Binder design against a STAS domain-containing protein from Planctomycetota

Target sequence: MAIKYHYLRVKDVQDVVVAEFIQSSILDETAIDRVGKEFEQLILEAATAKKLLLNFRAIEYMSSAMIGKLILLNKNCKNAKIKFKVCNVTGNILEVFQIMKIGKVIDIQKDEKSAIAAFSGPSIGKWFGLS

Starting binder sequence: SADAMVDRLLALAGLGGDPEEAKEEAGIDENGDAIVDNEELLAALKRAAKTTTNPAVLKEIKDNIEVVEMLIEMFEEIEAAQ

Predicted complex (target, then binder):
């Protein structure tokens, strides 16, 4: 039976499980705990494709408690051998990530298109002669 | 400085002064990464926790401490796996 998402919208794009925050902010502790459970569900969704992207396009604020959930998601992906990336981290959230140096731990891509392309691994050869 | 980074984190959470003013004091390098390392940031967060009386601000500081502690552990794990 499919598990319902309340705070994330989830889709498949080119063999990547793509999750996107629906709300611009998530402040309530109960909501933050729910997002944590939805993150655990994402691991199950990505079990076959082993590629998970979290898109920050809609979210404008992320509390430290939510950042803790994000770091846990990253650790669980590593343990499950799931390639995990984030994208569209901008504004104040990007600044928090820079202060804490989250980019040293979590792969941050500019946007969804760039992130999807990056999951192809080191396809460096196909860049030769790119017009 | 590390204390400026804490002020910036609180401002970005809506719990402090002007976010733009705090940004100039935070010390960000050419790549956009903070100059202050996470051990220094952790120490500054712990100092701020000792002097903070506002419950909402104190909770945010404590949550930041937990996050930074997790990050320090992950940095150590990454180095150990090298």
């Amino acid at each position: 039976m499919a598990i319902k998402y309340h705070y994330l919208r989830v889709k498949d794009v080119q063999d990547v499980v793509v999750a996107e925050f629906i709300q611009s902010s998530i402040l309530d502790e109960t909501a933050i705990d729910r997002v944590g459970k939805e993150f655990e569900q994402l691991i199950l969704e990505a079990a076959t494709a082993k590629k998970l992207l979290l898109n920050f396009r809609a979210i404008e604020y992320m509390s430290s408690a939510m950042i803790g959930k994000l770091i846990l998601l990253n650790k669980n992906c590593k343990n499950a051998k799931i390639k995990f990336k984030v994208c569209n981290v901008t504004g104040n959230i990007l600044e928090v990530f820079q202060i804490m140096k989250i980019g040293k731990v979590i792969d941050i891509q500019k946007d969804e298109k760039s992130a999807i392309a990056a999951f192809s691994g080191p396809s460096i050869g196909k860049w030769f002669g790119l017009s | 400085s590390a204390d400026a980074m804490v002020d910036r984190l609180l401002a970005l959470a809506g719990l402090g002064g002007d976010p733009e003013e705090a940004k100039e004091e935070a010390g960000i390098d050419e790549n956009g990464d903070a100059i202050v390392d996470n051990e220094e940031l952790l120490a500054a967060l712990k100092r701020a926790a000792k002097t903070t009386t506002n419950p909402a601000v104190l909770k945010e500081i404590k949550d930041n401490i937990e996050v930074v502690e997790m990050l320090i552990e992950m940095f150590e794990e990454i180095e150990a796996a090298q």

All structures and binding outcomes here come from computation, not experiment.

What happens if L becomes Y at position 41, in the binder's third helix?

Prediction: The swap is expected to enhance affinity. L41 only grazes the target's I99, whereas Y41 rests against it, probably because the ring reaches farther and offers a broader surface. Elsewhere, binder E60 gains contact with target S64. This candidate becomes the parent, the best design so far, on which further swaps are made.

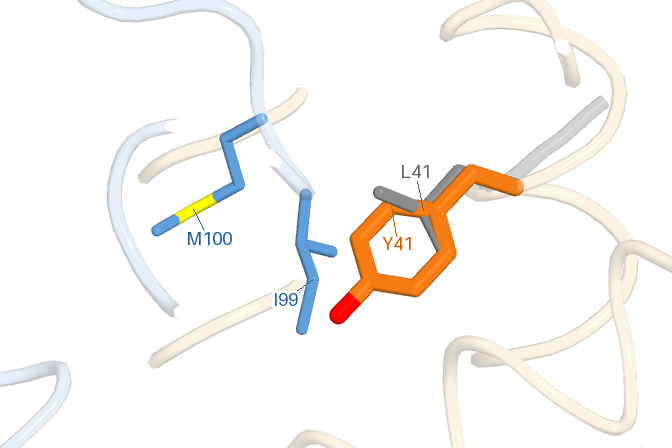
L to Y at position 41 beside target I99 and M100, with the old side chain gray, the new one orange and target residues blue. Only one of the repeated predictions is pictured each time, with dashes for its possible hydrogen bonds; the discussion ignores those that don't recur across predictions.

How does M to E at position 74, in the fourth helix, affect binding?

Prediction: Affinity is expected to stay about the same. M74 lies against target K75 and V105. E74 keeps V105 and trades K75 for a salt bridge to target K78, while binder N38 loses a hydrogen bond. These changes may cancel out, and the parent stays.

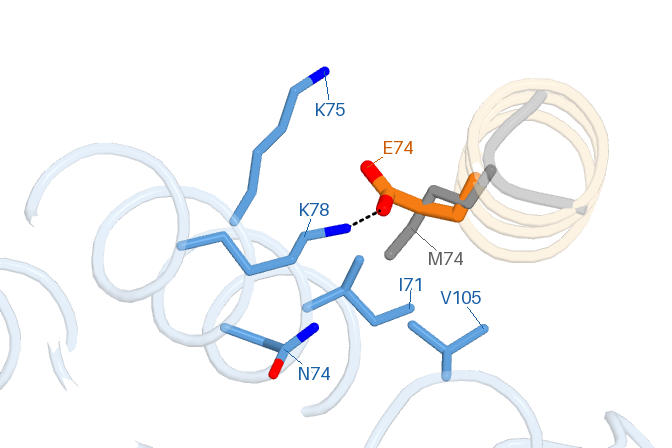
M to E at position 74, with target K75, K78 and V105.

What about Y to I at position 41?

Prediction: This is a predicted loss. Both side chains touch target I99, but binder E60 loses some contact with target S64. With L and I both trailing Y, the site seems to prefer an aromatic ring to a smaller aliphatic group. Y41 is kept.

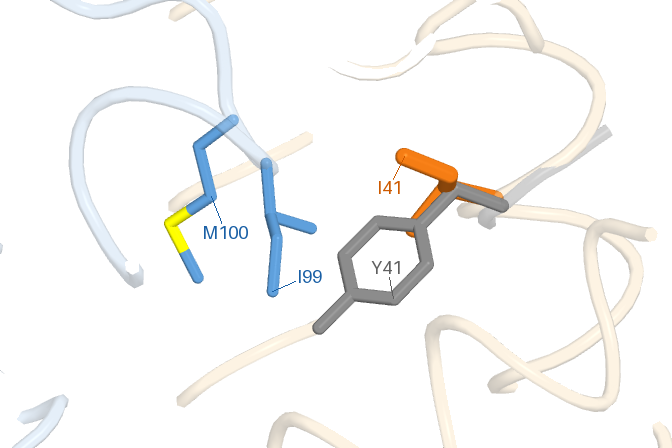
Y to I at position 41, with target I99 and M100.

What follows from N to W at position 38, in the third helix, together with V to Y at position 67, in the fourth?

Prediction: The pair is expected to reduce affinity sharply. In the parent, N38 hydrogen-bonds to the backbone of target M100, and V67 nestles against target I67 and M100. The candidate cannot be placed reliably on the target, so its contacts are unknown. Either large ring might crowd this area, and neither is kept.

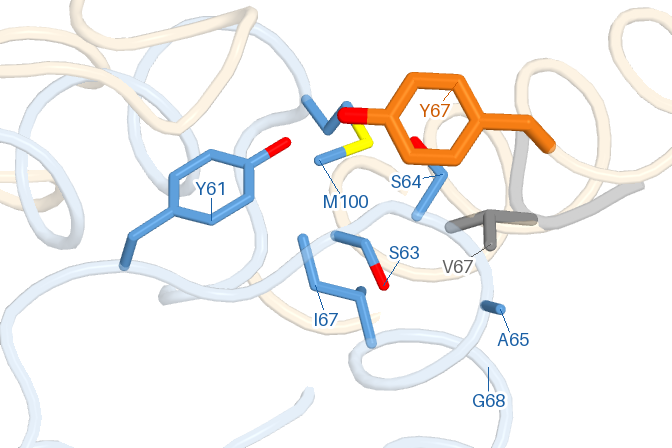
V to Y at position 67, overlaid on the parent's pose near target S64, I67 and M100.

How does the binder fare with R to Y at position 8, in the first helix?

Prediction: Binding is predicted to improve. R8 forms a salt bridge with target E95 and touches I99. Y8 hydrogen-bonds to E95 and still touches I99, which binder L9 now reaches too. A ring tipped with a hydroxyl plausibly suits this meeting of polar and hydrophobic surfaces. This is the new parent.

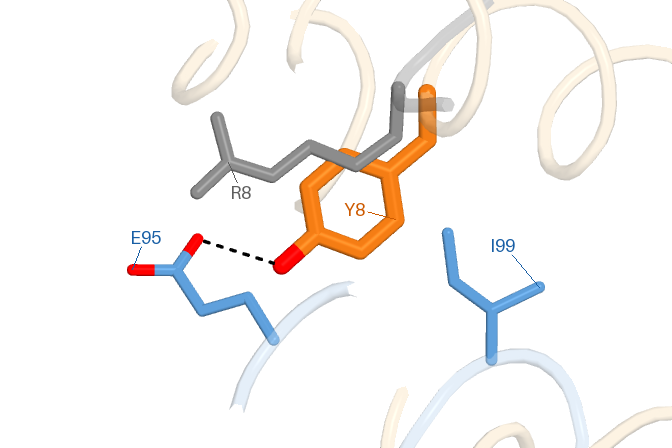
R to Y at position 8, with target E95 and I99.

And M to K at position 5, in the same helix?

Prediction: The swap is predicted to impair binding. M5 leans on target I99, but K5 hardly reaches it, and binder L9 loses that contact too. A charged side chain probably covers this hydrophobic spot less well. M5 remains.

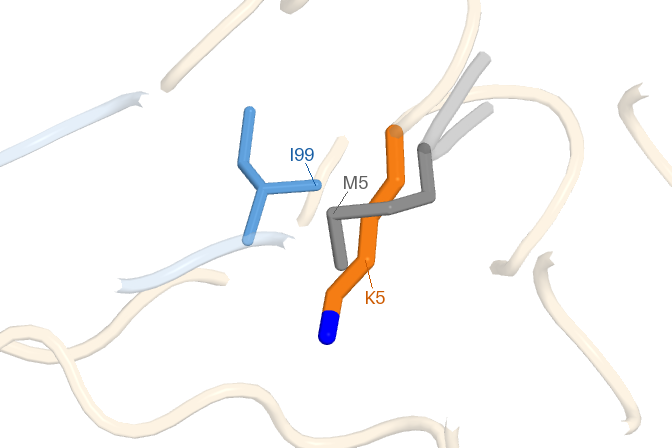
M to K at position 5, with target I99.

What comes of D to T at loop position 33 plus E to Y at position 60, in the fourth helix?

Prediction: The result is a large predicted loss. D33 touches target K101, while T33 makes no lasting contact. E60 hydrogen-bonds to the backbone and side chain of target S64, whereas Y60 merely brushes S64 and Y61. Either change could be responsible, and the parent stands.

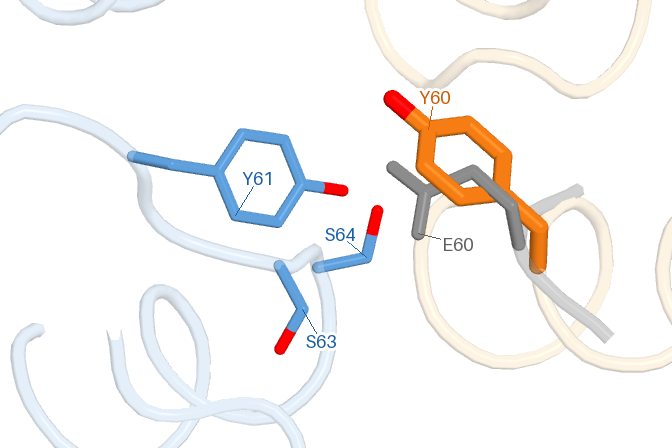
E to Y at position 60, with target Y61, S63 and S64.

In the loop, what is the effect of N to H at position 31 with G to R at position 32?

Prediction: Affinity is expected to fall steeply. N31 makes a backbone hydrogen bond with target Q98, which G32 skims. Neither replacement keeps a steady contact, and binder A34 also loses its bond to Q98. The loop may need a shape that N and G adopt easily, though the swaps cannot be judged separately. Both are dropped.

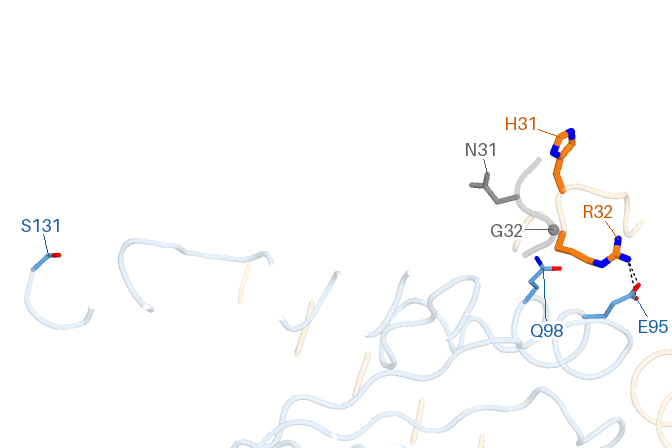
N to H at position 31 and G to R at position 32, with target E95 and Q98.

What does E to L at position 60 do alone?

Prediction: It is predicted to impair binding severely. L cannot make the side-chain hydrogen bonds that E60 makes with target S64, and it scarcely meets that residue. Binder L9 and L12 lose contacts as well. This single swap suggests that E60 is an important polar anchor, and the parent keeps it.

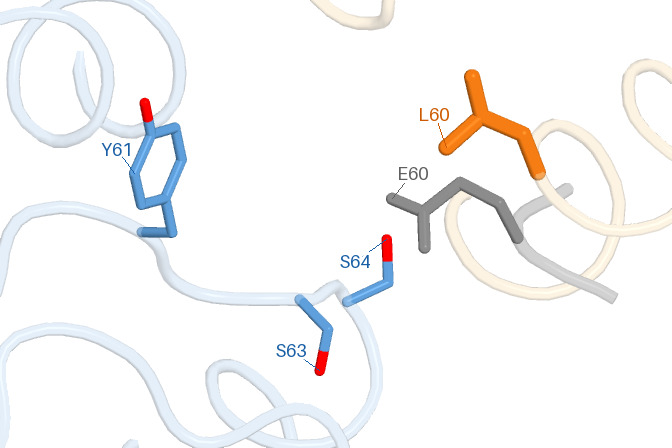
E to L at position 60, with target Y61, S63 and S64.

How about L to S at position 12, in the first helix, with D to E at position 33?

Prediction: Together they are expected to reduce affinity. L12 spans target N92, E95 and V96, but the small S12 reaches only N92. E33 gives up the contact D33 has with target K101. Lost hydrophobic cover is one possible cause, and a disturbed loop another. The parent is unchanged.

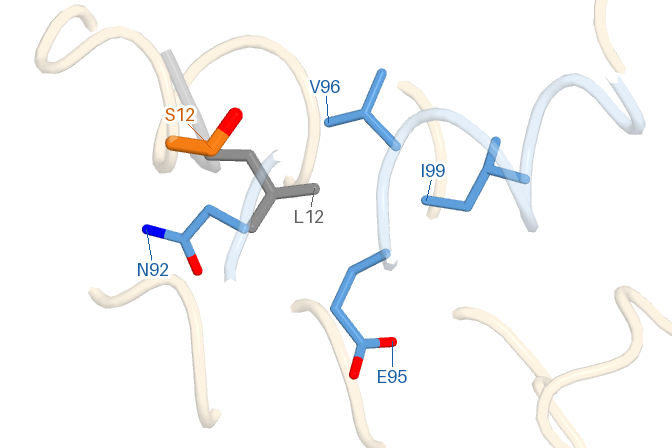
L to S at position 12, with target N92, E95 and V96.

What if the only swap is N to I at position 38?

Prediction: A large loss is predicted, and the complex has no dependable modelled arrangement. I lacks the amide with which N38 bonds to the backbone of target M100. That bond may matter, or N may simply fit better than I or W. The earlier pair could thus have suffered from position 38 alone. N38 stays.

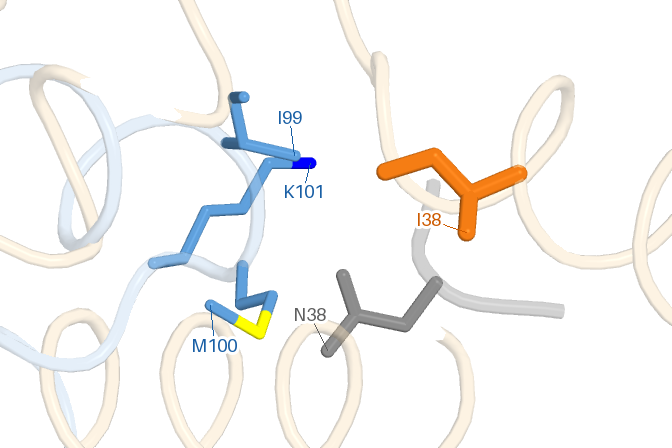
N to I at position 38, overlaid on the parent's pose near target I99, M100 and K101.

Where does V to D at loop position 36 lead?

Prediction: It leads to a predicted loss. V36 makes a backbone hydrogen bond with target K101, while D36 has little contact despite its complementary charge. Binder I35 picks up a bond to K101, but A34 loses its bond to target Q98, suggesting that the loop shifts. V36 is retained.

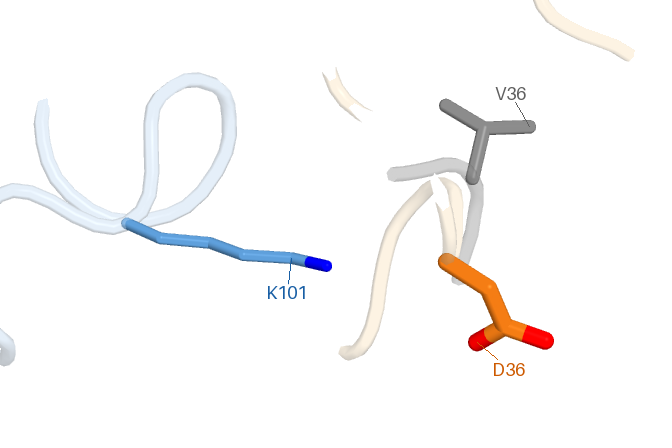
V to D at position 36, with target K101.

What results from D to E at loop position 37 alongside M to Q at position 74?

Prediction: The combination is a predicted gain. D37 only grazes target K101, whereas the longer E37 forms a salt bridge with it. Q74 keeps the V105 contact of M74, touches target K75, and hydrogen-bonds to target N74 and the backbone of I71. Binder E77 also pairs with K75. Both swaps look useful, but neither is tested alone. They enter the parent together.

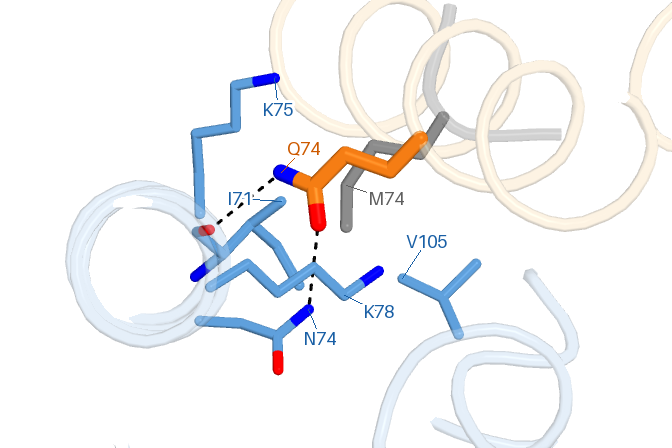
M to Q at position 74, with target I71, N74, K75 and V105.

Does I to L at loop position 35 matter?

Prediction: Expected affinity is essentially unchanged. Both residues have only marginal contact with target K101, so exchanging similar hydrophobic groups probably alters little. The parent keeps I35.

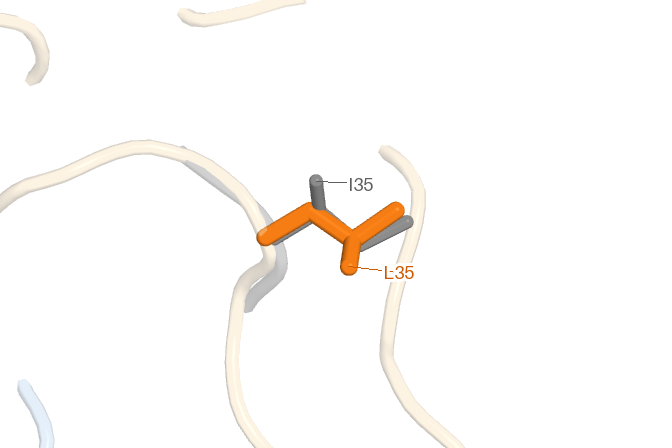
I to L at position 35, with no target residue near enough to draw.

What happens with A to F at position 13, in the first helix, and E to H at position 60?

Prediction: The pair is expected to reduce affinity greatly. F13 keeps the contact A13 has with target Y61 and adds V96, but H60 loses the hydrogen bonds to target S64. Given the result with L60, position 60 is the likelier cause, leaving the effect of F13 unknown. Neither is adopted.

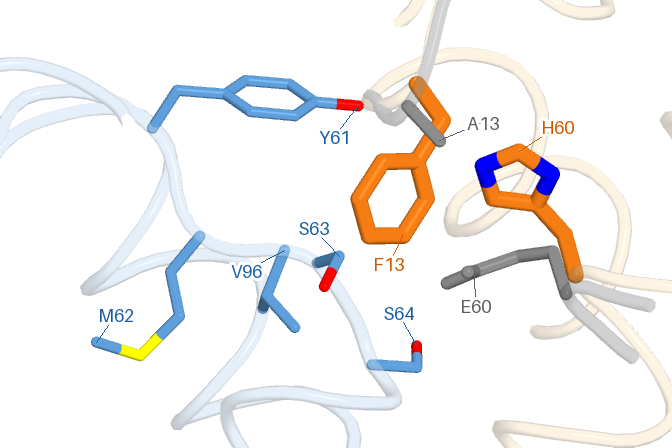
A to F at position 13 and E to H at position 60, with target Y61, S64 and V96.

How do F to E at position 75 and I to L at position 78, both in the fourth helix, play out?

Prediction: Binding is predicted to be much weaker. F75 lies along target K104, and E75 forms a salt bridge with it instead. L78 touches target V105, as I78 does. The new charge pair may not repay the loss of the ring's hydrophobic surface, though L78 could also contribute. The parent stays.

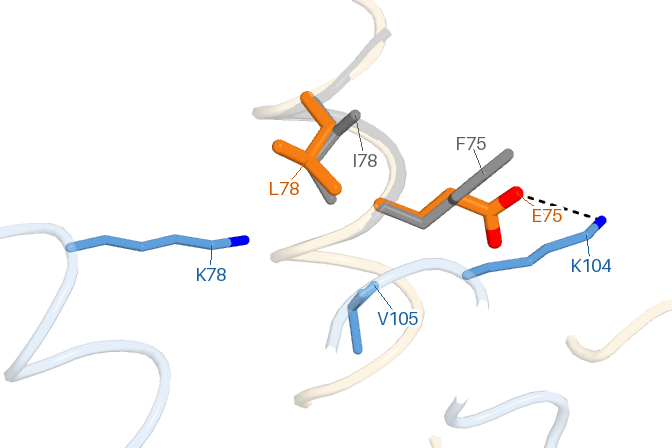
F to E at position 75 and I to L at position 78, with target K104 and V105.

The best design overall carries R to Y at position 8, D to E at position 37, L to Y at position 41 and M to Q at position 74. It is predicted to bind far better than the starting design, with a confidently modelled interface.

Final binder sequence: SADAMVDYLLALAGLGGDPEEAKEEAGIDENGDAIVENEEYLAALKRAAKTTTNPAVLKEIKDNIEVVEMLIEQFEEIEAAQ

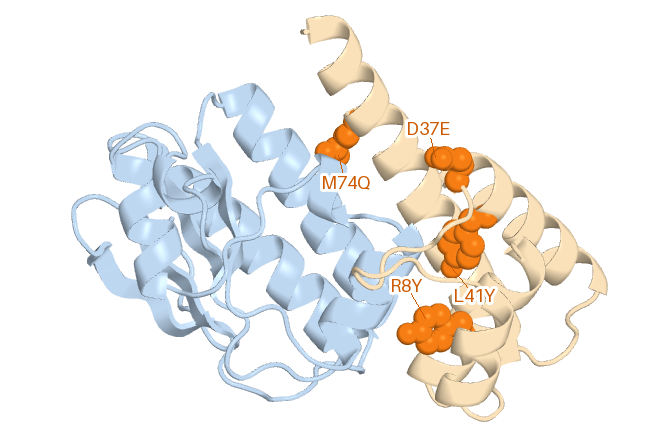
The final complex, with the target pale blue, the binder pale orange and side chains that differ from the start as orange spheres.

The predictions favor hydrophobic cover for target I99, supplied by binder M5, Y8, L9 and Y41, with aromatic rings preferred at 8 and 41. Binder L12 covers target V96, while V67, V68, M70, L71 and I78 meet the hydrophobic surface of target I67, I71, M100, I102 and V105.

They also favor precisely placed polar groups: binder E60 at target S64, binder N38 at the backbone of target M100, and a loop whose backbone bonds to target Q98 and K101. Binder E37 and Q74 are supported as a pair, and position 35 tolerates L.

The predictions argue against bulky or hydrophobic replacements at binder positions 38 and 60, and against K at 5 or D at 36. Paired swaps also counsel caution with N31, G32, L12, D33 and F75. A new salt bridge does not guarantee a predicted gain, especially where it replaces a hydrophobic contact.